The target is a DUF3846 domain-containing protein from Bacillota.

Target sequence: MRVLMLEPGQDARMEKIPSDPAQLERILGGPAEITAPFESGILLVMLRDQRGQRPNRLIGSRKVYGRCLLSGVSLHGLDDLPAALLERYRVRMDRCRLE

Starting binder sequence: MISAEAAKALVKVAMKAAEKSGISKDEAGEKMLRFFASFSGDPKELRKLYKKFRKKMNPAERRRFKRRFKRMMRRFRRR

Predicted complex (target, then binder):
């Protein structure tokens, strides 16, 4: 699954990761929370409990802490971030870093 | 867990997929719920998402969707 990985203190990176929920939460470092602060085709997947995590990004009015990622969505669940949106969102995520 | 904004996006994707590919709305809703069941594990969260999906269905679709949901939720039955 193609995603934009967002780590504190780093620019956004395109990565290919498993879509399996258990493996995804292992990569994230804990239970996930899923929201849609963008257009309807893109989901933000972040930690449910962000206490003790480094500041990551300001997305809308929300300060996001800890590792998070952007994905697409399909009938099969979380899916590839559309290739046509990759560069646009990479730039937007680099501009909203908190570190 | 799934925010209200994410739930709206999921419903929109499922309803669009049903229209485009010719699958029923209740089948599309079930597929989406099955995936997100793996994240939450909380029956109350899944029931909230189920209710959002059913709002987009006619009575016949709602009956089929209810049966699908009950079948899916047997794994989460309270003891």
């Amino acid at each position: 699954m193609r995603v934009l990985m967002l780590e504190p203190g780093q620019d956004a990176r395109m990565e290919k990761i498993p879509s399996d929920p258990a493996q995804l939460e292992r990569i994230l470092g804990g239970p996930a929370e899923i929201t849609a602060p963008f257009e309807s085709g893109i989901l933000l997947v972040m930690l449910r409990d962000q206490r003790g995590q480094r500041p990551n990004r300001l997305i809308g009015s929300r300060k996001v802490y800890g590792r998070c990622l952007l994905s697409g969505v399909s009938l099969h669940g979380l899916d590839d971030l559309p290739a046509a949106l990759l560069e646009r969102y990479r730039v937007r995520m680099d501009r909203c870093r908190l570190e | 867990m799934i925010s209200a904004e994410a739930a709206k996006a999921l419903v929109k994707v499922a309803m669009k997929a049903a229209e485009k590919s010719g699958i029923s709305k209740d089948e599309a809703g079930e597929k989406m719920l099955r995936f997100f069941a793996s994240f939450s594990g909380d029956p109350k969260e899944l029931r909230k998402l189920y209710k959002k999906f059913r709002k987009k269905m006619n009575p016949a679709e709602r009956r089929r969707f209810k049966r699908r949901f009950k079948r899916m939720m047997r794994r989460f039955r309270r003891r």

All structures and effects on binding described here are computed predictions, not measurements.

## Design 1

The starting binder, the first template, receives p.Ala14Leu, p.Lys31Arg and p.Phe39Trp, and predicted affinity falls. Leu14 reaches target Ser74, but Arg31 largely releases target Leu75. Trp39 keeps the phenylalanine's partners, while nearby binder Phe35 and Ser38 lose target Pro21, and binder Phe36 loses target Leu78.

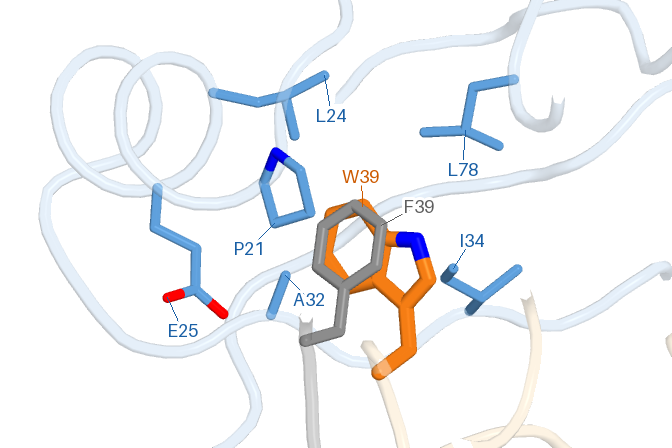
Change p.Phe39Trp (old side chain gray, new orange) among target Pro21, Leu24, Ile34 and Leu78 (blue). Only one of the repeated predictions is pictured each time, with dashes for its possible hydrogen bonds; the discussion ignores those that don't recur across predictions.

## Design 2

The N-terminal changes p.Met1Lys and p.Ser3Thr are predicted to be tolerated, without benefit, and are not kept. Lys1 preserves the backbone hydrogen bonds to target Ala32 and Ile34 but loses target Arg48. Thr3 adds contact with target Glu33 and a hydrogen bond to the target Ile34 backbone, so gains and losses may cancel.

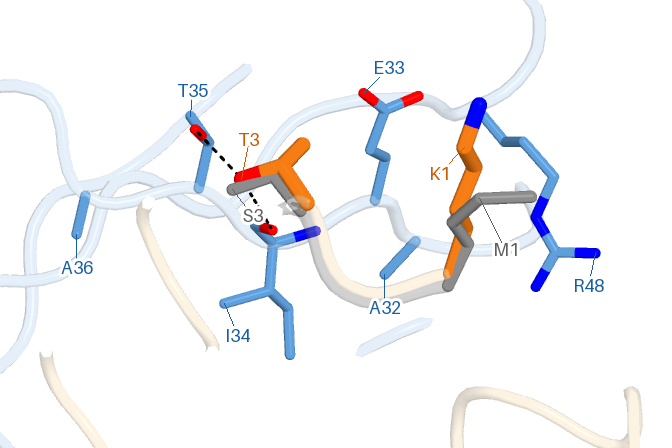
Changes p.Met1Lys and p.Ser3Thr beside target Ala32 to Ala36 and Arg48.

## Design 3

Combining p.Ser3Thr, p.Phe35Pro and p.Phe39Trp is predicted to be advantageous, and this design becomes the template. Thr3 repeats its added contacts. In helix 2, Pro35 retains target His76 and Gly77 but gives up Pro21 and Leu78, both still covered by binder Trp39. The smaller proline may make room for tryptophan, although no change is tested alone.

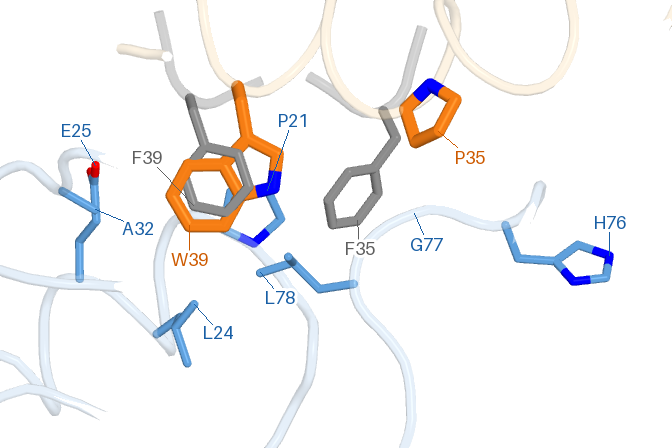
Changes p.Phe35Pro and p.Phe39Trp with target Pro21, Leu24 and His76 to Leu78.

## Design 4

With p.Lys12Met, p.Ala14Lys and p.Lys31Gly, the design is expected to be a much weaker binder. No reliable complex emerges. Glycine removes a side chain that rests on target Leu75 and may also destabilize binder helix 2.

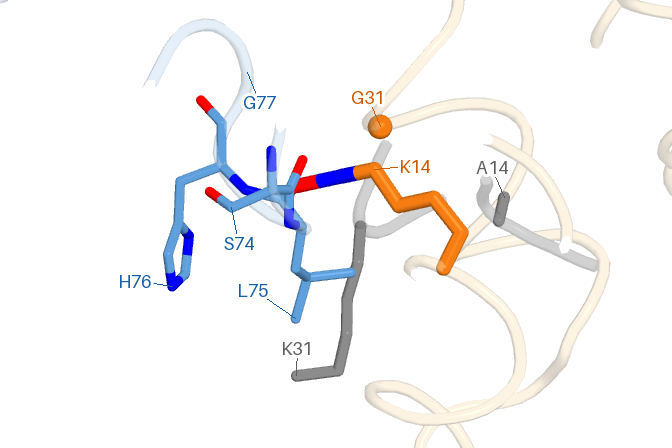
Changes p.Ala14Lys and p.Lys31Gly near target Ser74 to Gly77.

## Design 5

Changes p.Met1Ala, p.Ile2Glu and p.Lys31Glu have a strongly negative predicted effect. Glu31 still meets target Leu75, but the binder shifts, and its residues 1 and 3 lose their backbone hydrogen bonds to target Ala32 and Ile34. Loss of this strand pairing is a plausible cause.

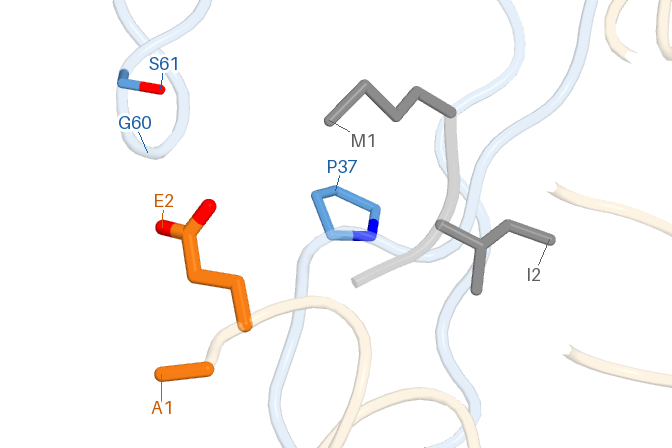
Changes p.Met1Ala and p.Ile2Glu near target Pro37, Gly60 and Ser61, with the template superposed on the new pose.

## Design 6

In helix 1, p.Ala6Asp and p.Leu10Ala are predicted to be severely damaging. The binder cannot be placed with confidence. Template Ala6 lies against target Ile34 and Thr35, where aspartate could bury a charge, and Ala10 offers less hydrophobic surface near target Leu43 and Val73.

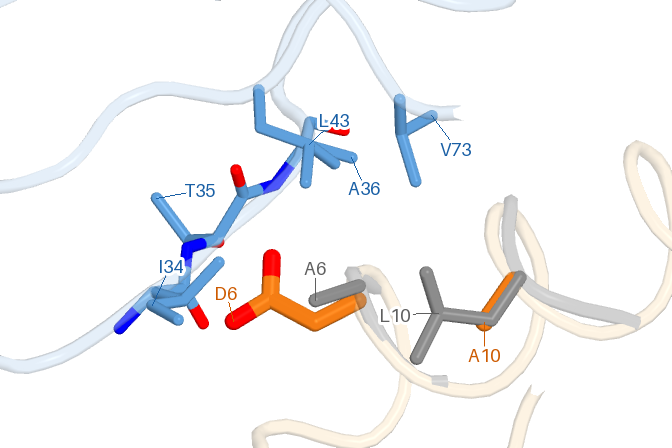
Changes p.Ala6Asp and p.Leu10Ala, superposed on the template pose, near target Ile34, Thr35, Leu43 and Val73.

## Design 7

When helix 2 carries p.Ala28Asn and p.Lys31Arg, predicted affinity falls sharply. The binding mode is uncertain. Both positions border target Leu75 in the template, and polar asparagine may suit that hydrophobic neighbor poorly.

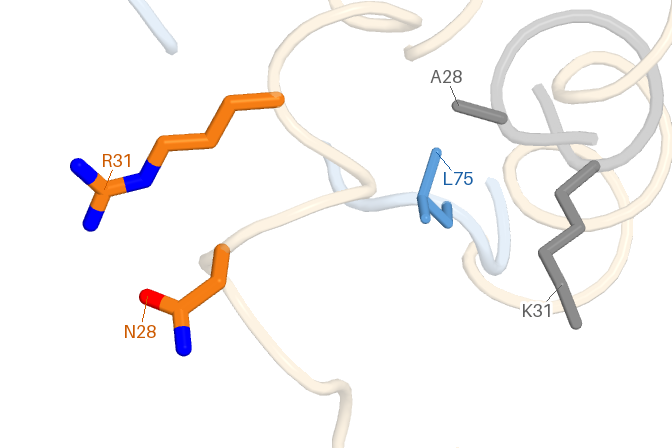
Changes p.Ala28Asn and p.Lys31Arg, superposed on the template pose, beside target Leu75.

## Design 8

The design bearing p.Ile23Met and p.Ala28Phe is predicted to bind far more weakly. Phe28 engages target Leu75, which alanine only grazes, but binder Ala17 and residue 23 lose touch with it, and binder Met32 leaves target Val73. The ring may displace more packing than it supplies.

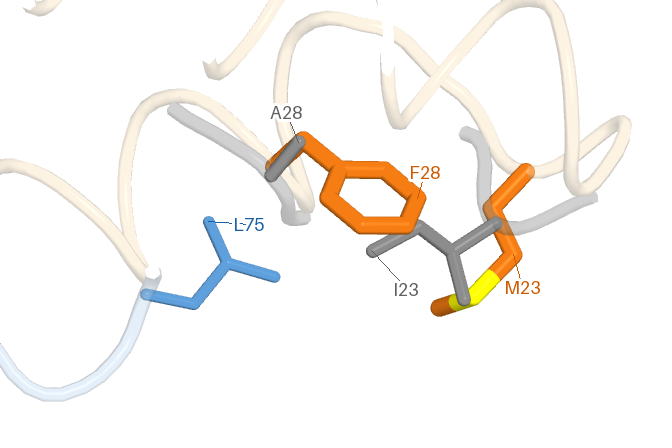
Changes p.Ile23Met and p.Ala28Phe around target Leu75.

## Design 9

For p.Leu10Phe, p.Lys12Arg and p.Phe36Val, the predicted effect is neutral, and the template stands. Val36 forfeits the ring's contacts with target Ile34, Gly77 and Leu78. Meanwhile, Phe10 settles against target Leu43 and Val73, and binder Arg12 reaches target Ser40, perhaps compensating.

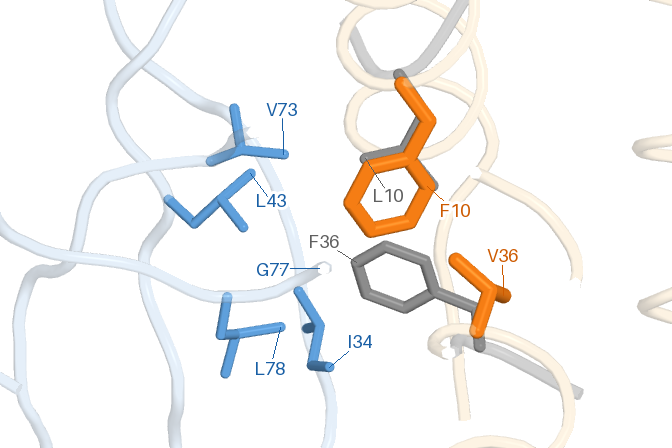
Changes p.Leu10Phe and p.Phe36Val with target Ile34, Leu43, Val73, Gly77 and Leu78.

## Design 10

Together, p.Thr3Val and p.Met32Asn are predicted to be highly damaging. No dependable pose is obtained. Valine lacks the threonine hydroxyl that can bond to target Thr35, and asparagine is a short, polar substitute for the methionine spanning target Val73 to Leu75. Either could contribute.

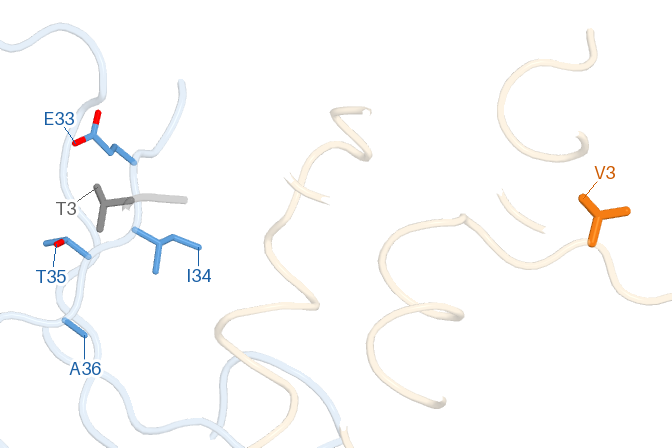
Change p.Thr3Val, superposed on the template pose, beside target Glu33 to Ala36.

## Design 11

Changes p.Thr3Lys, p.Glu5Asp and p.Ala17Ile leave predicted affinity about level and are not carried forward. Lys3 loses threonine's side-chain hydrogen bonds but preserves backbone pairing with target Ile34. Asp5 gains a possibly offsetting bond to the target Ala36 backbone, while Ile17 stays on target Leu75.

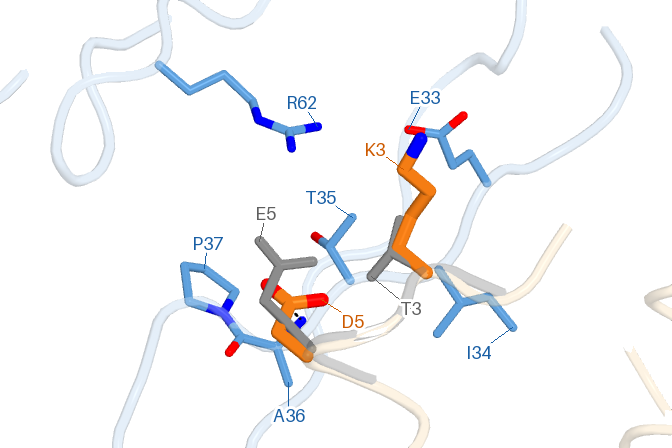
Changes p.Thr3Lys and p.Glu5Asp with target Glu33 to Pro37 and Arg62.

## Design 12

Introducing p.Ile2Met, p.Ala9Arg and p.Phe36Leu is expected to give a far weaker binder. Arg9 forms new hydrogen bonds to the backbone of target Phe38 to Ser40. However, Leu36 loses the ring's packing, and Thr3 loses a bond to target Ile34. The added polar contacts, which carry a desolvation cost, apparently do not compensate.

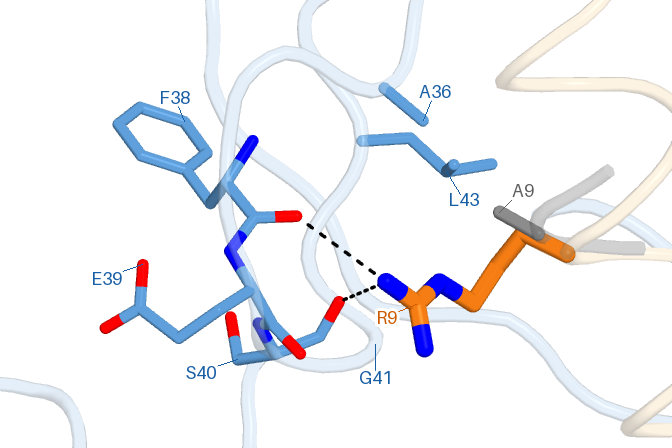
Change p.Ala9Arg near target Phe38 to Gly41 and Leu43.

## Design 13

The reversion p.Thr3Ser, paired with p.Lys31Glu, has a negative predicted effect. Ser3 keeps the hydrogen bonds but, lacking a methyl group, no longer touches target Glu33. Glu31 remains on target Leu75 despite the charge reversal, and binder Phe36 loses target Leu78.

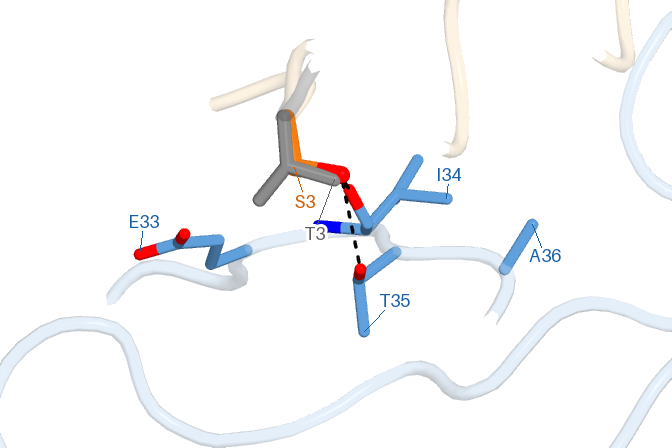
Change p.Thr3Ser alongside target Glu33 to Ala36.

## Design 14

With p.Thr3Met and p.Ala6Thr, predicted affinity falls steeply. Met3 touches target Thr35 and Arg62 but loses all the position's hydrogen bonds, including the backbone pairing. Thr6 bonds to the backbone of target Ile34 and Ala36, yet its branched side chain may crowd the strand.

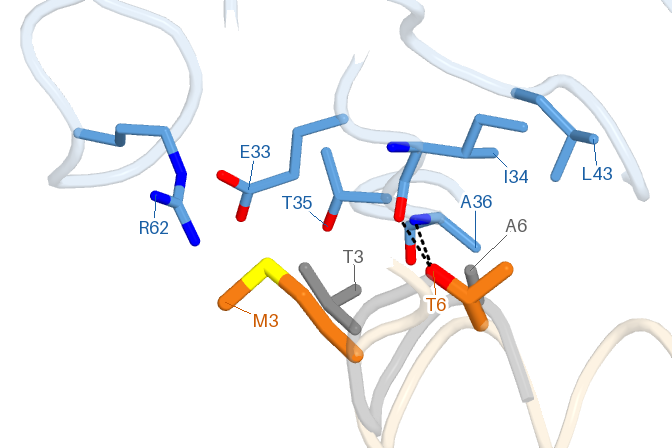
Changes p.Thr3Met and p.Ala6Thr with target Glu33 to Ala36, Leu43 and Arg62.

## Design 15

The pair p.Ala14Glu and p.Ala28Phe is predicted to be very damaging. The new contacts cannot be assigned reliably. Both template alanines skim target Leu75, suggesting little room for larger residues.

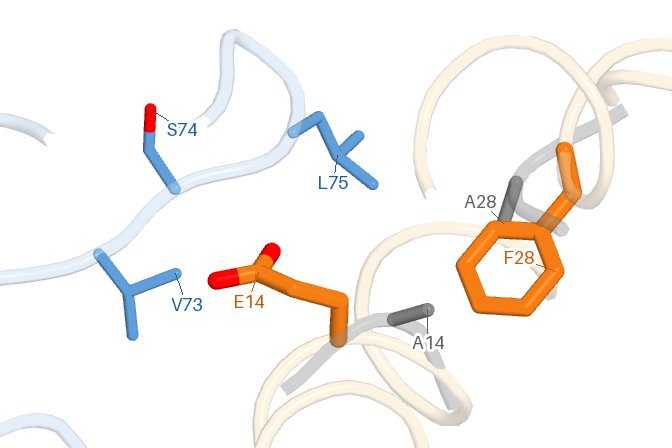
Changes p.Ala14Glu and p.Ala28Phe near target Val73 to Leu75.

## Design 16

A binder carrying p.Ala6Thr, p.Ala14Val and p.Phe36Leu is predicted to bind much more weakly. Its placement is unresolved. The β-branched residues may strain helix 1, and leucine removes the ring that meets target Ile34, Gly77 and Leu78.

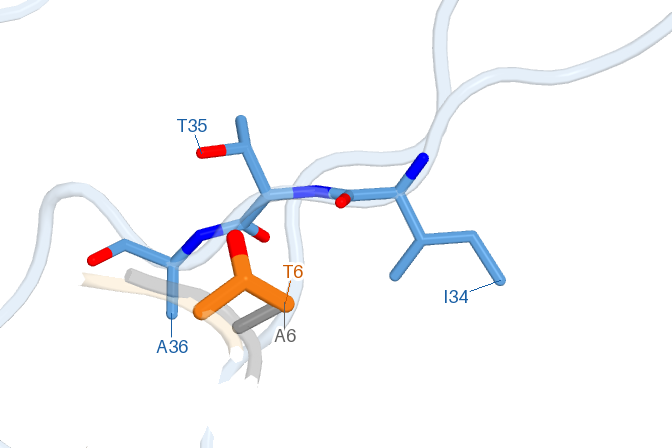
Change p.Ala6Thr, superposed on the template pose, beside target Ile34 to Ala36.

## Design 17

With p.Val13Glu and p.Leu49Phe, predicted affinity rises, and this design becomes the template. Glu13 lies against target Val73 and Ser74, which valine only brushes, probably through its longer reach; binder Met32 leaves these residues. Binder Ser40 gains hydrogen bonds to target Glu25 and Arg48. Position 49, in helix 3, makes no consistent target contact before or after, but could contribute indirectly.

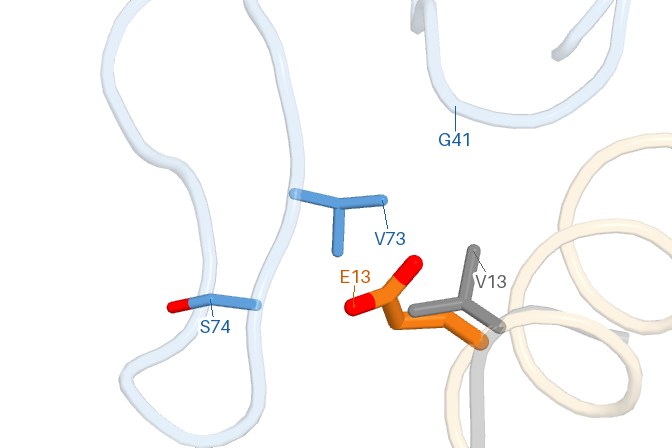
Change p.Val13Glu with target Gly41, Val73 and Ser74.

## Design 18

Changes p.Met1Gly, p.Glu5Asp and p.Leu10Phe are expected to yield a weaker binder and are not kept. Gly1 pairs with target Ala32 as well as Ile34, Asp5 stays on target Ala36, and Phe10 engages target Leu43 and Val73. Losses elsewhere may outweigh this: binder Phe36 leaves target Ile34 and Gly77, and binder Ser40 loses its bond to target Glu25.

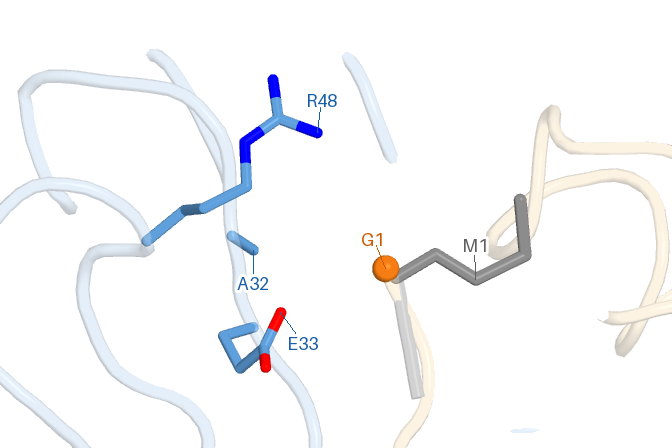
Change p.Met1Gly near target Ala32, Glu33 and Arg48.

## Final design

Design 17 is the best overall and is predicted to bind much more tightly than the starting binder. It carries p.Ser3Thr, p.Val13Glu, p.Phe35Pro, p.Phe39Trp and p.Leu49Phe.

Final binder sequence: MITAEAAKALVKEAMKAAEKSGISKDEAGEKMLRPFASWSGDPKELRKFYKKFRKKMNPAERRRFKRRFKRMMRRFRRR

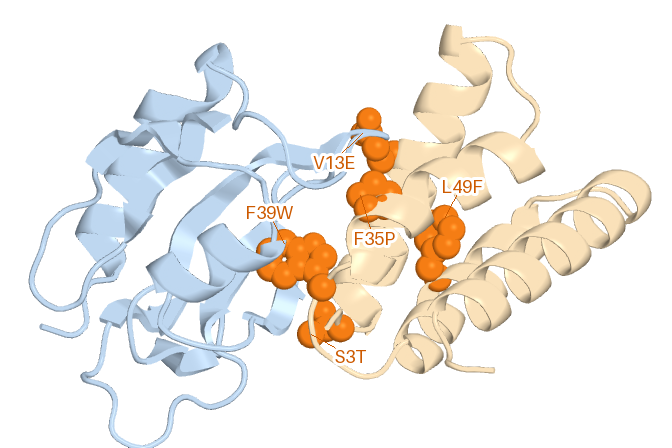
The final complex, with the target pale blue, the binder pale orange and side chains that differ from the start as orange spheres.

## What the predictions favor

Because changes are always combined, individual preferences are inferences. The predictions favor a binder N-terminus whose backbone pairs with the target strand at Ile34. Threonine at position 3 adds packing and hydrogen bonds, although lysine is tolerated in a design that preserves the pairing.

The hydrophobic patch around target Leu24, Ile34 and Leu78 suits aromatic binder residues, Phe36 and Trp39, with compact Pro35 alongside. Binder Glu13, introduced with Phe49, reaches target Val73 and Ser74, and binder Ser40 supplies polar contacts. Binder Ala17, Lys31 and Met32 provide nonpolar surface around target Leu75.

The predictions disfavor enlarging binder Ala6, Ala14 or Ala28, replacing Lys31, or breaking the strand pairing. Removing the binder's Phe36 ring is tolerated only in the design that also carries Phe10 and Arg12. New contacts offer little predicted benefit when these anchors are disturbed.